Side chains at the interface of a minibinder and a bacterial pyruvyl transferase

Our target is a bacterial protein of the polysaccharide pyruvyl transferase family. The site we are looking at is built mostly from loops, with glycine-rich stretches, some hydrophobic side chains and many charged ones.

Here is the target sequence: MTNAIVRHVEEHGFVPLSWAAGIGGSDYLNLGDALSPAMLSMLTGLPIQHEAMASDKLRMASVGSIGQNYKRGEVWFWGTGSSHYANGVGGEKTLYSRPANTDVHICSTRGPFSRKVLNDGAPVAPDSAFGDPVWILPDYYPGPVEKKWDLGVLIHLVDLADRDTEAHPKDYARYVVPDEFAGSVKLLNTVTPRTVDGLKRRLDDILSCRRLVSTSLHGMVFAESYGIPCLYFGVRGPNKGLATIDLNVEDDKQIDTRFTDLYLGMGKPRLPIYVQNRKLPTDWADVMRAVDKGWEPVSFDPRPMIDACPLPVNPISAPDGGTIFDHPLIRNMPLLGGERTAL

We start from this helical minibinder of 90 residues: GDEEIKESLEKGLAALQKMRKKIESTMLNDDDLDGDEWQDLQNMLYVVQDLEFWARRLLRNIGKGIEAAFEEFMELFTSIEKAYNFFFYN

In silico complex, binder last:
Amino acid sequence: MTNAIVRHVEEHGFVPLSWAAGIGGSDYLNLGDALSPAMLSMLTGLPIQHEAMASDKLRMASVGSIGQNYKRGEVWFWGTGSSHYANGVGGEKTLYSRPANTDVHICSTRGPFSRKVLNDGAPVAPDSAFGDPVWILPDYYPGPVEKKWDLGVLIHLVDLADRDTEAHPKDYARYVVPDEFAGSVKLLNTVTPRTVDGLKRRLDDILSCRRLVSTSLHGMVFAESYGIPCLYFGVRGPNKGLATIDLNVEDDKQIDTRFTDLYLGMGKPRLPIYVQNRKLPTDWADVMRAVDKGWEPVSFDPRPMIDACPLPVNPISAPDGGTIFDHPLIRNMPLLGGERTAL
Amino acid sequence: GDEEIKESLEKGLAALQKMRKKIESTMLNDDDLDGDEWQDLQNMLYVVQDLEFWARRLLRNIGKGIEAAFEEFMELFTSIEKAYNFFFYN
């Protein structure tokens, strides 16, 4: 028996997909979230129609920490993450509970924390599928990309002074790059123009790094999936510099819960990180040595996640003489999603 | 009218700036934050900063039919101010 998403595609010719489009009607996307429609089209060969999170209609939801946002209609989660709070940020910290008027289908989640949350605390079944769908991007865009930098420093939006495509960090000593490192250490951000060319350029900037440290979730997904040596660039940890976090027994959360969910979902319960206080200058040579010493490639099998996709798998390929980003489905994907379009 | 919207946005922007600075100072200087508190502050900081950006854009576009966008801004502002007050004053 075909599921409701398959029937909708058979009737209308599009996948109804809900995904994060940024807050406040911004002219930019957060890197990784923009890949939600891209990864689904790459895997299925189907065009995407945007559907709002607040909608009372049928839709899929994929990439992002957005599972808590669905209060109406019918939603099919594939690779989705969730806060355990109903609002994600909300005032009274009301815990998420599956809404009575929402038909929820959990195909897969980013990790076991999100699975438990979206399933109202039910025990996580042993055969549950996990993973961020961005993980399979290398199958479609393998590179190579010319290496230009010894170390990329991917700075999440919270540490940026503005929303320029060039990274302008806040006045934190942590991000100061001395002149002797200016040719080898590159500051990058997650600010992604709402165009396919801008998305590809941002991705290529990350892939041009021999090593990566990141406070961005998708920065780590890109680096791990492409086999780029990387460490989470934390401000908290058991010691400064290279440290190891046991994600199953962490008494005081040292890193963002979204990373814990991701890495537990990938089967990596012990995570090497680099700890650097915002107020102190970073020894970039030590960071590079720590990445080389501490990084262990993630051994993750994405097959269960792929098999959990509620749509038939029919992968596309790059056009002759181009990349996957030249494919018509990717060129025409809806990057102007979201519920806010402030001028 | 436009003058009322302008005044509200200026007040909102000033309030957002104060919230951002308090959140930033707390994250930098409070050695007693636990992981849940740290996560809450990081999430609020993200939202507060995007609302500052949005308020500035709306101020530049006064008189250009921004009434609906202004109403949406005010809803989000009220929500984040409530979360902020709950964190710091409860």
């Amino acid at each position: 028996m075909t599921n409701a998403i398959v029937r909708h595609v058979e009737e209308h010719g599009f996948v109804p997909l809900s995904w994060a489009a940024g807050i406040g009607g911004s002219d930019y996307l957060n890197l990784g979230d923009a890949l939600s429609p891209a990864m689904l089209s790459m895997l299925t060969g189907l065009p995407i129609q945007h559907e709002a999170m607040a909608s009372d209609k049928l839709r899929m939801a994929s990439v992002g920490s957005i599972g808590q946002n669905y209060k109406r209609g019918e939603v099919w989660f594939w690779g989705t993450g969730s806060s355990h709070y109903a609002n994600g940020v909300g005032g009274e910290k009301t815990l998420y509970s599956r809404p009575a008027n929402t038909d929820v289908h959990i195909c897969s989640t980013r990790g076991p924390f999100s699975r438990k949350v979206l399933n109202d605390g039910a025990p996580v079944a042993p055969d549950s599928a996990f993973g961020d769908p961005v993980w399979i991007l290398p199958d479609y865009y393998p590179g190579p990309v010319e290496k230009k930098w010894d170390l990329g420093v991917l700075i999440h939006l919270v540490d940026l002074a503005d929303r320029d495509t060039e990274a302008h960090p806040k006045d934190y000593a942590r991000y100061v790059v001395p002149d002797e490192f200016a040719g080898s250490v590159k500051l990058l951000n997650t600010v992604t123009p709402r165009t396919v060319d801008g998305l590809k350029r941002r991705l290529d900037d990350i892939l041009s790094c021999r090593r990566l440290v990141s406070t961005s979730l998708h920065g780590m997904v890109f680096a791990e999936s492409y086999g780029i040596p990387c460490l989470y660039f934390g401000v908290r940890g058991p010691n400064k510099g290279l440290a190891t976090i046991d994600l199953n027994v962490e008494d005081d959360k040292q890193i963002d819960t979204r990373f814990t969910d991701l890495y537990l979902g990938m089967g990596k319960p012990r995570l090497p990180i680099y700890v650097q206080n915002r107020k102190l200058p970073t020894d970039w040579a030590d960071v590079m040595r720590a990445v080389d010493k501490g990084w262990e490639p993630v051994s993750f099998d994405p097959r269960p996640m792929i098999d959990a996709c509620p749509l038939p798998v029919n992968p596309i390929s790059a056009p002759d003489g181009g990349t996957i980003f030249d494919h018509p489905l990717i060129r025409n994907m809806p990057l102007l999603g979201g519920e806010r379009t402030a001028l | 009218g436009d003058e009322e919207i302008k005044e509200s946005l200026e007040k909102g922007l000033a309030a957002l700036q104060k919230m951002r600075k308090k959140i930033e100072s707390t994250m930098l200087n409070d050695d007693d934050l636990d992981g849940d508190e740290w996560q809450d502050l990081q999430n609020m900081l993200y939202v507060v900063q995007d609302l500052e950006f949005w308020a500035r854009r709306l101020l530049r576009n006064i008189g250009k039919g921004i009434e609906a966008a202004f109403e949406e801004f005010m809803e989000l502002f009220t929500s984040i101010e409530k979360a902020y007050n709950f964190f710091f004053y409860n």

Every structure and outcome here is computed, and none rests on a binding measurement. Each mutant is made from the best design so far, which we call the parent, and is compared with it. Mutations are always in the binder.

We begin with isoleucine 80 to asparagine, in the third helix, where the isoleucine rests against the target's Val89. Computed binding goes down sharply. The mutant cannot be placed reliably on the target, so we can only infer that a polar amide is a poor partner for valine.

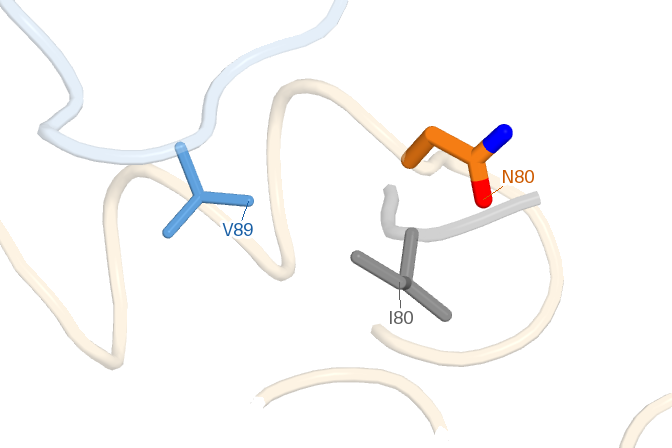
Isoleucine 80 to asparagine, overlaid on the parent's pose beside Val89, with the old side chain gray, the new one orange and the target blue. These views use one predicted model apiece and draw its polar contacts as dashes; a bond that most other predictions lack is treated as absent in the text.

The next mutant combines aspartate 36 to asparagine with glutamine 49 to arginine, both in the second helix. Asp36 forms a salt bridge with target Lys253, while Gln49 touches target Val158 and hydrogen-bonds to Lys170 and the Leu157 backbone. The pair is predicted to destabilize the complex severely, and no dependable pose emerges. Losing the salt bridge could hurt, as could a positive charge near Lys170, but we cannot separate the two.

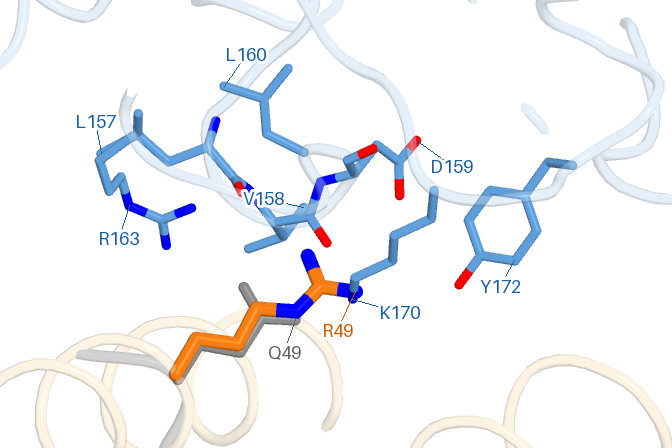
Glutamine 49 to arginine, overlaid on the parent's pose near target Leu157, Val158, Arg163 and Lys170.

Now take leucine 45 to tyrosine, where the second helix leans on target Val158. This mutant is far inferior by the score. Its placement is uncertain, and the larger ring may simply lack room.

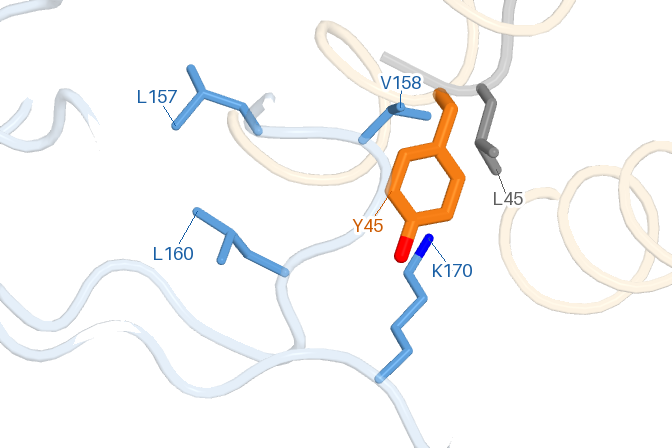
Leucine 45 to tyrosine, with target Leu157, Val158, Leu160 and Lys170.

Phenylalanine 73 to glutamine changes a third-helix residue with no consistent target contact. It is predicted to weaken binding greatly. The glutamine finds no lasting partner either, but the binder shifts, and its losses include the Asp36 salt bridge to target Lys253. Perhaps the phenylalanine supports the binder's own fold.

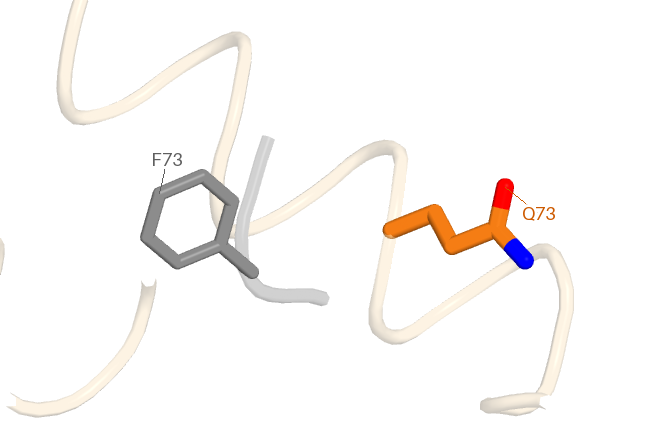
Phenylalanine 73 to glutamine, with the parent overlaid on the new pose and no target residue near enough to draw.

In the first helix, glutamate 24 to tyrosine replaces a salt-bridge partner of target Lys170. Computed binding falls a long way. There is no trustworthy pose to inspect, though a neutral ring is plausibly a poor substitute for that charge pair.

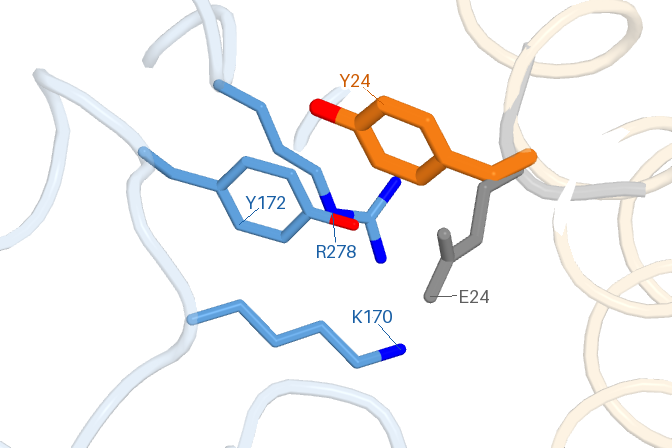
Glutamate 24 to tyrosine, overlaid on the parent's pose near target Lys170, Tyr172 and Arg278.

Aspartate 34 to lysine comes together with glutamine 39 to serine. Asp34, in a loop, grazes target Arg236 and Asp252, while Gln39, in the second helix, lies against target Asp256 and hydrogen-bonds to the Thr257 backbone. Computed binding is about level, so we keep the parent. Lys34 makes only marginal contact, and Ser39 retains the backbone bond and adds one to Asp256. The pose shifts, with gains and losses that may cancel.

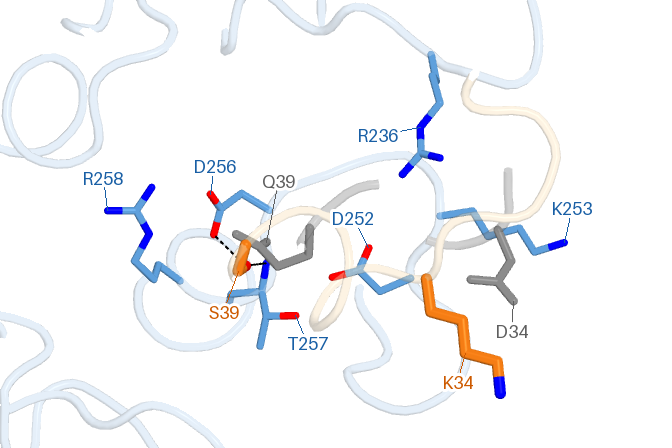
Glutamine 39 to serine and aspartate 34 to lysine, near target Asp252, Lys253, Asp256 and Thr257.

Consider glutamate 24 to proline with glutamate 72 to histidine. Glu24 pairs with target Lys170, whereas Glu72, in the third helix, has no regular target partner. By the score, the result is much inferior, and its position on the target is unresolved. Proline removes the charge and may disturb the helix, although the histidine could contribute too.

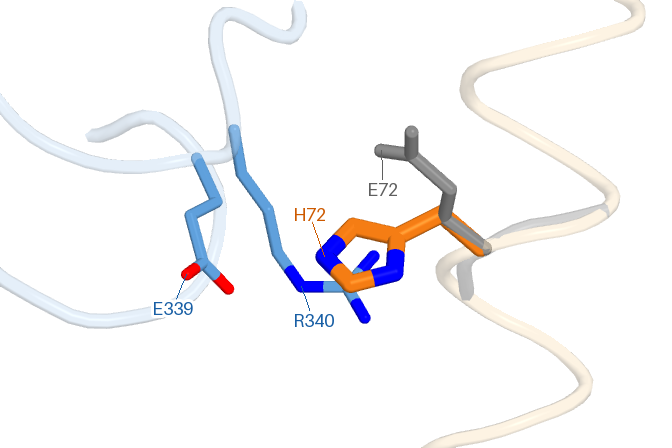
Glutamate 72 to histidine, overlaid on the parent's pose near target Glu339 and Arg340.

Another mutant pairs aspartate 34 to serine with aspartate 36 to glutamate. In the parent, Asp34 brushes target Arg236 and Asp252, and Asp36 pairs with target Lys253. Computed binding goes up, and this becomes the parent. Ser34 only skims Arg236, while Glu36 forms a salt bridge with target Lys93. The binder shifts, bringing its Phe53 against target Asp162 and its Trp54 against target Ile23. Glutamate's longer reach may favor this seating, but neither mutation is tested alone.

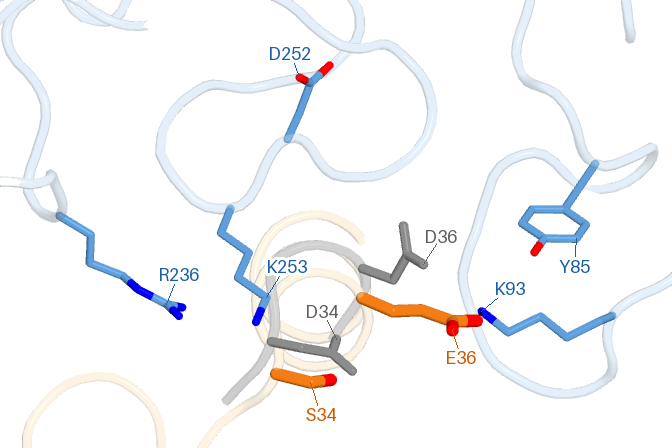
Aspartate 36 to glutamate and aspartate 34 to serine, near target Tyr85, Lys93, Arg236 and Lys253.

On that background, aspartate 40 to threonine alters a second-helix residue that also forms a salt bridge with target Lys93. The mutation is predicted to stabilize the complex, and we carry it forward. Thr40 settles against target Gly90. The binder's Glu36 trades Lys93 for a backbone hydrogen bond with target Asp251, and its Gln39 bonds to target Asp256 and the Thr257 backbone. A small neutral side chain seems to suit this glycine-rich loop better than an acid.

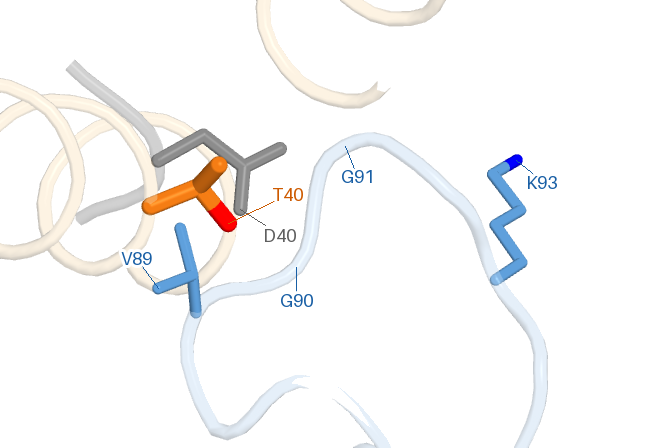
Aspartate 40 to threonine, with target Val89, Gly90, Gly91 and Lys93.

Glutamine 49 to tryptophan returns us to the residue that meets target Leu157, Val158 and Lys170. The prediction is weaker binding. Tryptophan bonds to the backbone of target Leu160 and lies against Ala161, Arg163 and Lys170, while the binder's Asp50 loses its salt bridge to Arg163. The new packing apparently fails to repay the lost polar contacts.

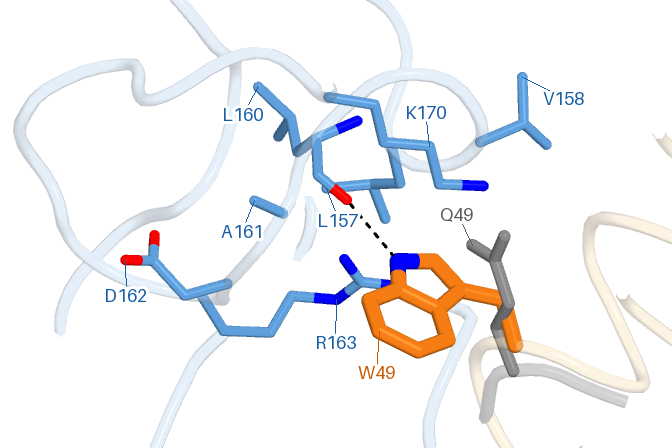
Glutamine 49 to tryptophan, near target Leu157, Leu160, Ala161, Arg163 and Lys170.

Early in the second helix we have tryptophan 38 to leucine, replacing a ring that nestles against target Val235, Arg236 and Arg278. This is predicted to destabilize the complex. Leucine scarcely reaches Arg236, which suggests that this patch needs a broad side chain.

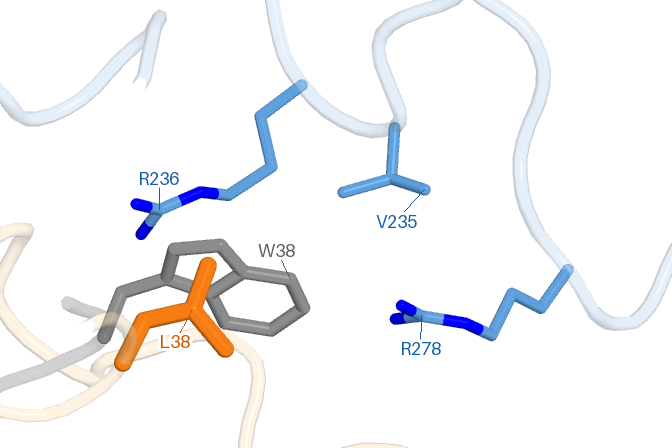
Tryptophan 38 to leucine, with target Val235, Arg236 and Arg278.

What about aspartate 50 to tyrosine, at the second-helix salt bridge to target Arg163? The mutant is comparable by the score, and the parent stays. Tyrosine hydrogen-bonds to the backbone of target Ile23, possibly making up for the missing charge pair.

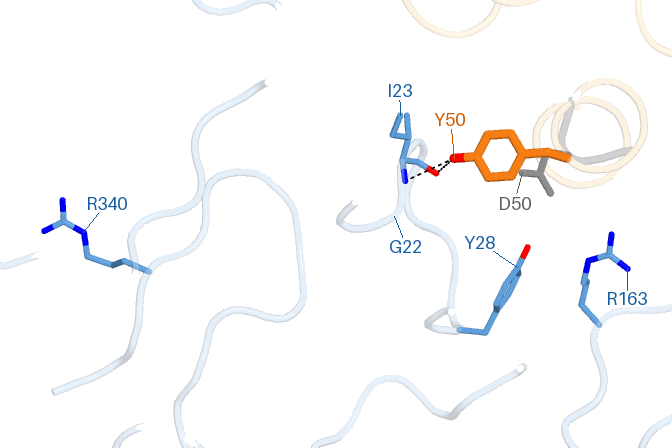
Aspartate 50 to tyrosine, near target Ile23, Tyr28, Arg163 and Arg340.

Along the same helix, glutamine 49 to glutamate accompanies tryptophan 54 to phenylalanine. Gln49 bonds to target Leu157 and Lys170, and Trp54 contacts target Ile23 and Arg340. Computed binding hardly moves, and neither mutation is kept. Glu49 forms salt bridges with target Arg163 and Lys170 as Asp50 loses its own, and Phe54 meets target Gly24 and Leu343. This may be an even exchange, though the individual effects are unknown.

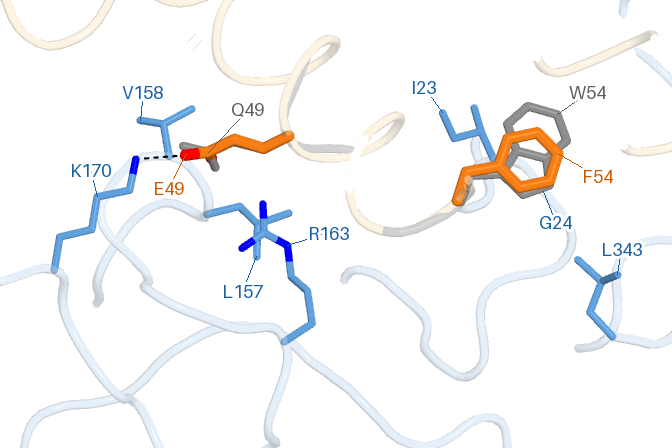
Glutamine 49 to glutamate and tryptophan 54 to phenylalanine, near target Gly24, Arg163, Lys170 and Leu343.

We turn to leucine 28 to lysine with phenylalanine 86 to asparagine. Leu28, in the first helix, sits against target Tyr172, Arg278 and Lys279, and Phe86, in the third, covers target Gly91 and Glu92. Together they are predicted to weaken binding by a wide margin. Lys28 retains only Lys279, and Asn86 only Glu92. Reduced packing at either place, or a lysine among positive charges, could be responsible.

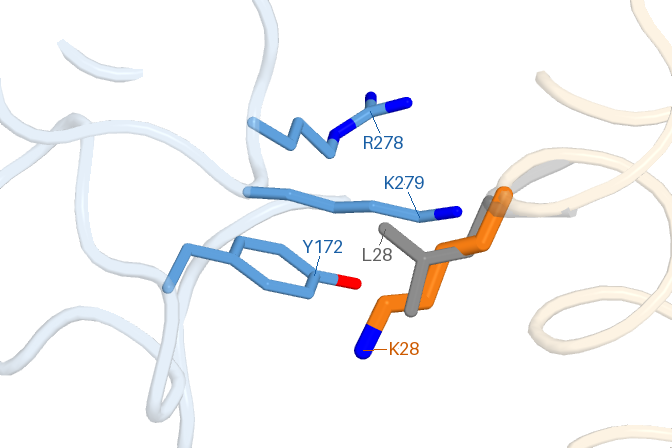
Leucine 28 to lysine, with target Tyr172, Arg278 and Lys279.

Leucine 45 to serine revisits the contact with target Val158. Computed binding goes down. Serine makes only glancing contact with Val158 and Lys170. Since tyrosine also loses here, on an earlier parent, a medium-sized hydrophobic residue appears to fit best.

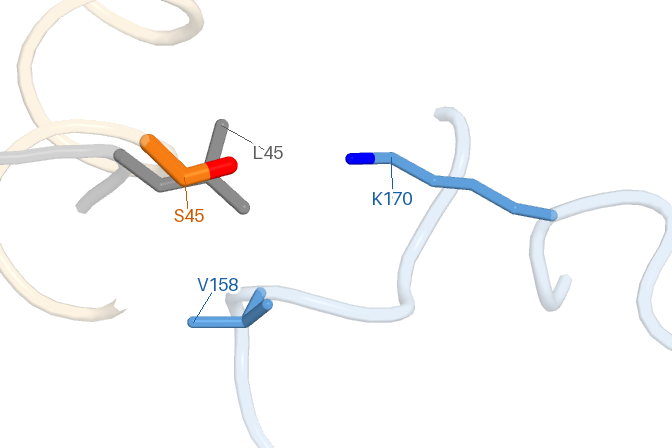
Leucine 45 to serine, with target Val158 and Lys170.

Glutamine 39 to glutamate changes a residue that hydrogen-bonds to target Asp256 and the Thr257 backbone. The predicted stability of the complex is about the same, so the parent stands. Glutamate puts a like charge beside Asp256, but it keeps the backbone bond and adds another to Thr257, which may offset the repulsion.

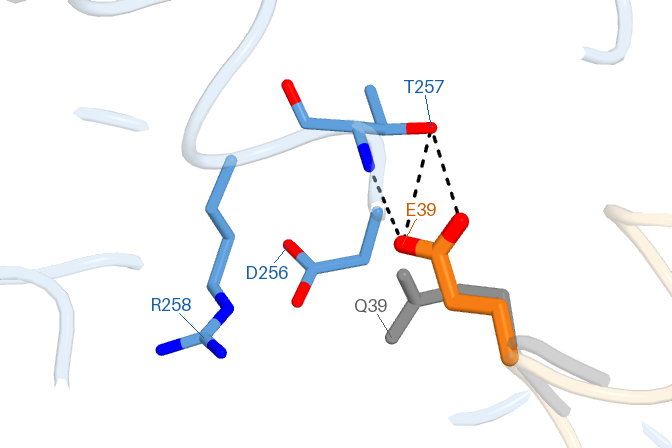
Glutamine 39 to glutamate, with target Asp256, Thr257 and Arg258.

The best design overall carries aspartate 34 to serine, aspartate 36 to glutamate and aspartate 40 to threonine. It is far superior to the start by the score, and its interface is predicted with confidence.

Its sequence is: GDEEIKESLEKGLAALQKMRKKIESTMLNDDDLSGEEWQTLQNMLYVVQDLEFWARRLLRNIGKGIEAAFEEFMELFTSIEKAYNFFFYN

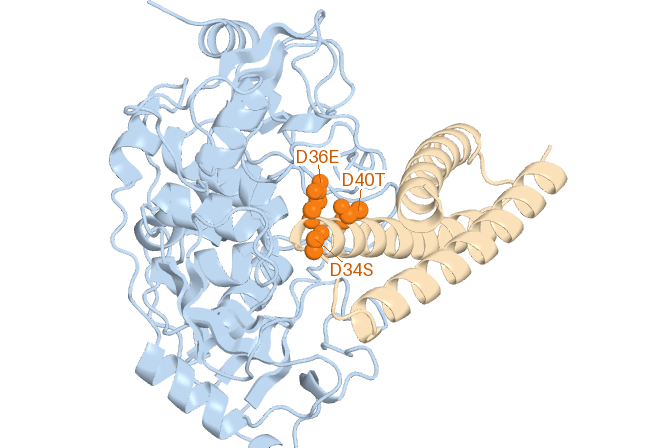
The whole final complex, with the target pale blue, the binder pale orange and the side chains that differ from the start as orange spheres.

So what does this target want? The predictions favor an interface carried by the binder's second helix, with a broad aromatic at 38 against target Val235 and Arg236, leucine at 45 against target Val158, and threonine at 40 against the glycine-rich loop. Ser34 and Glu36 are favored as a pair. Position 49 seems to suit a modest polar side chain that can engage target Lys170, while 39 and 50 tolerate the hydrogen-bonding alternatives tried.

On the flanking helices, the predictions favor an acid at 24, a hydrophobic residue at 80, and keeping Leu28 and Phe86, which are tested only together. They argue against bulky rings at 24, 45 and 49, against shrinking 38 or 45, and against making Phe73 polar, even though it has no steady contact with the target.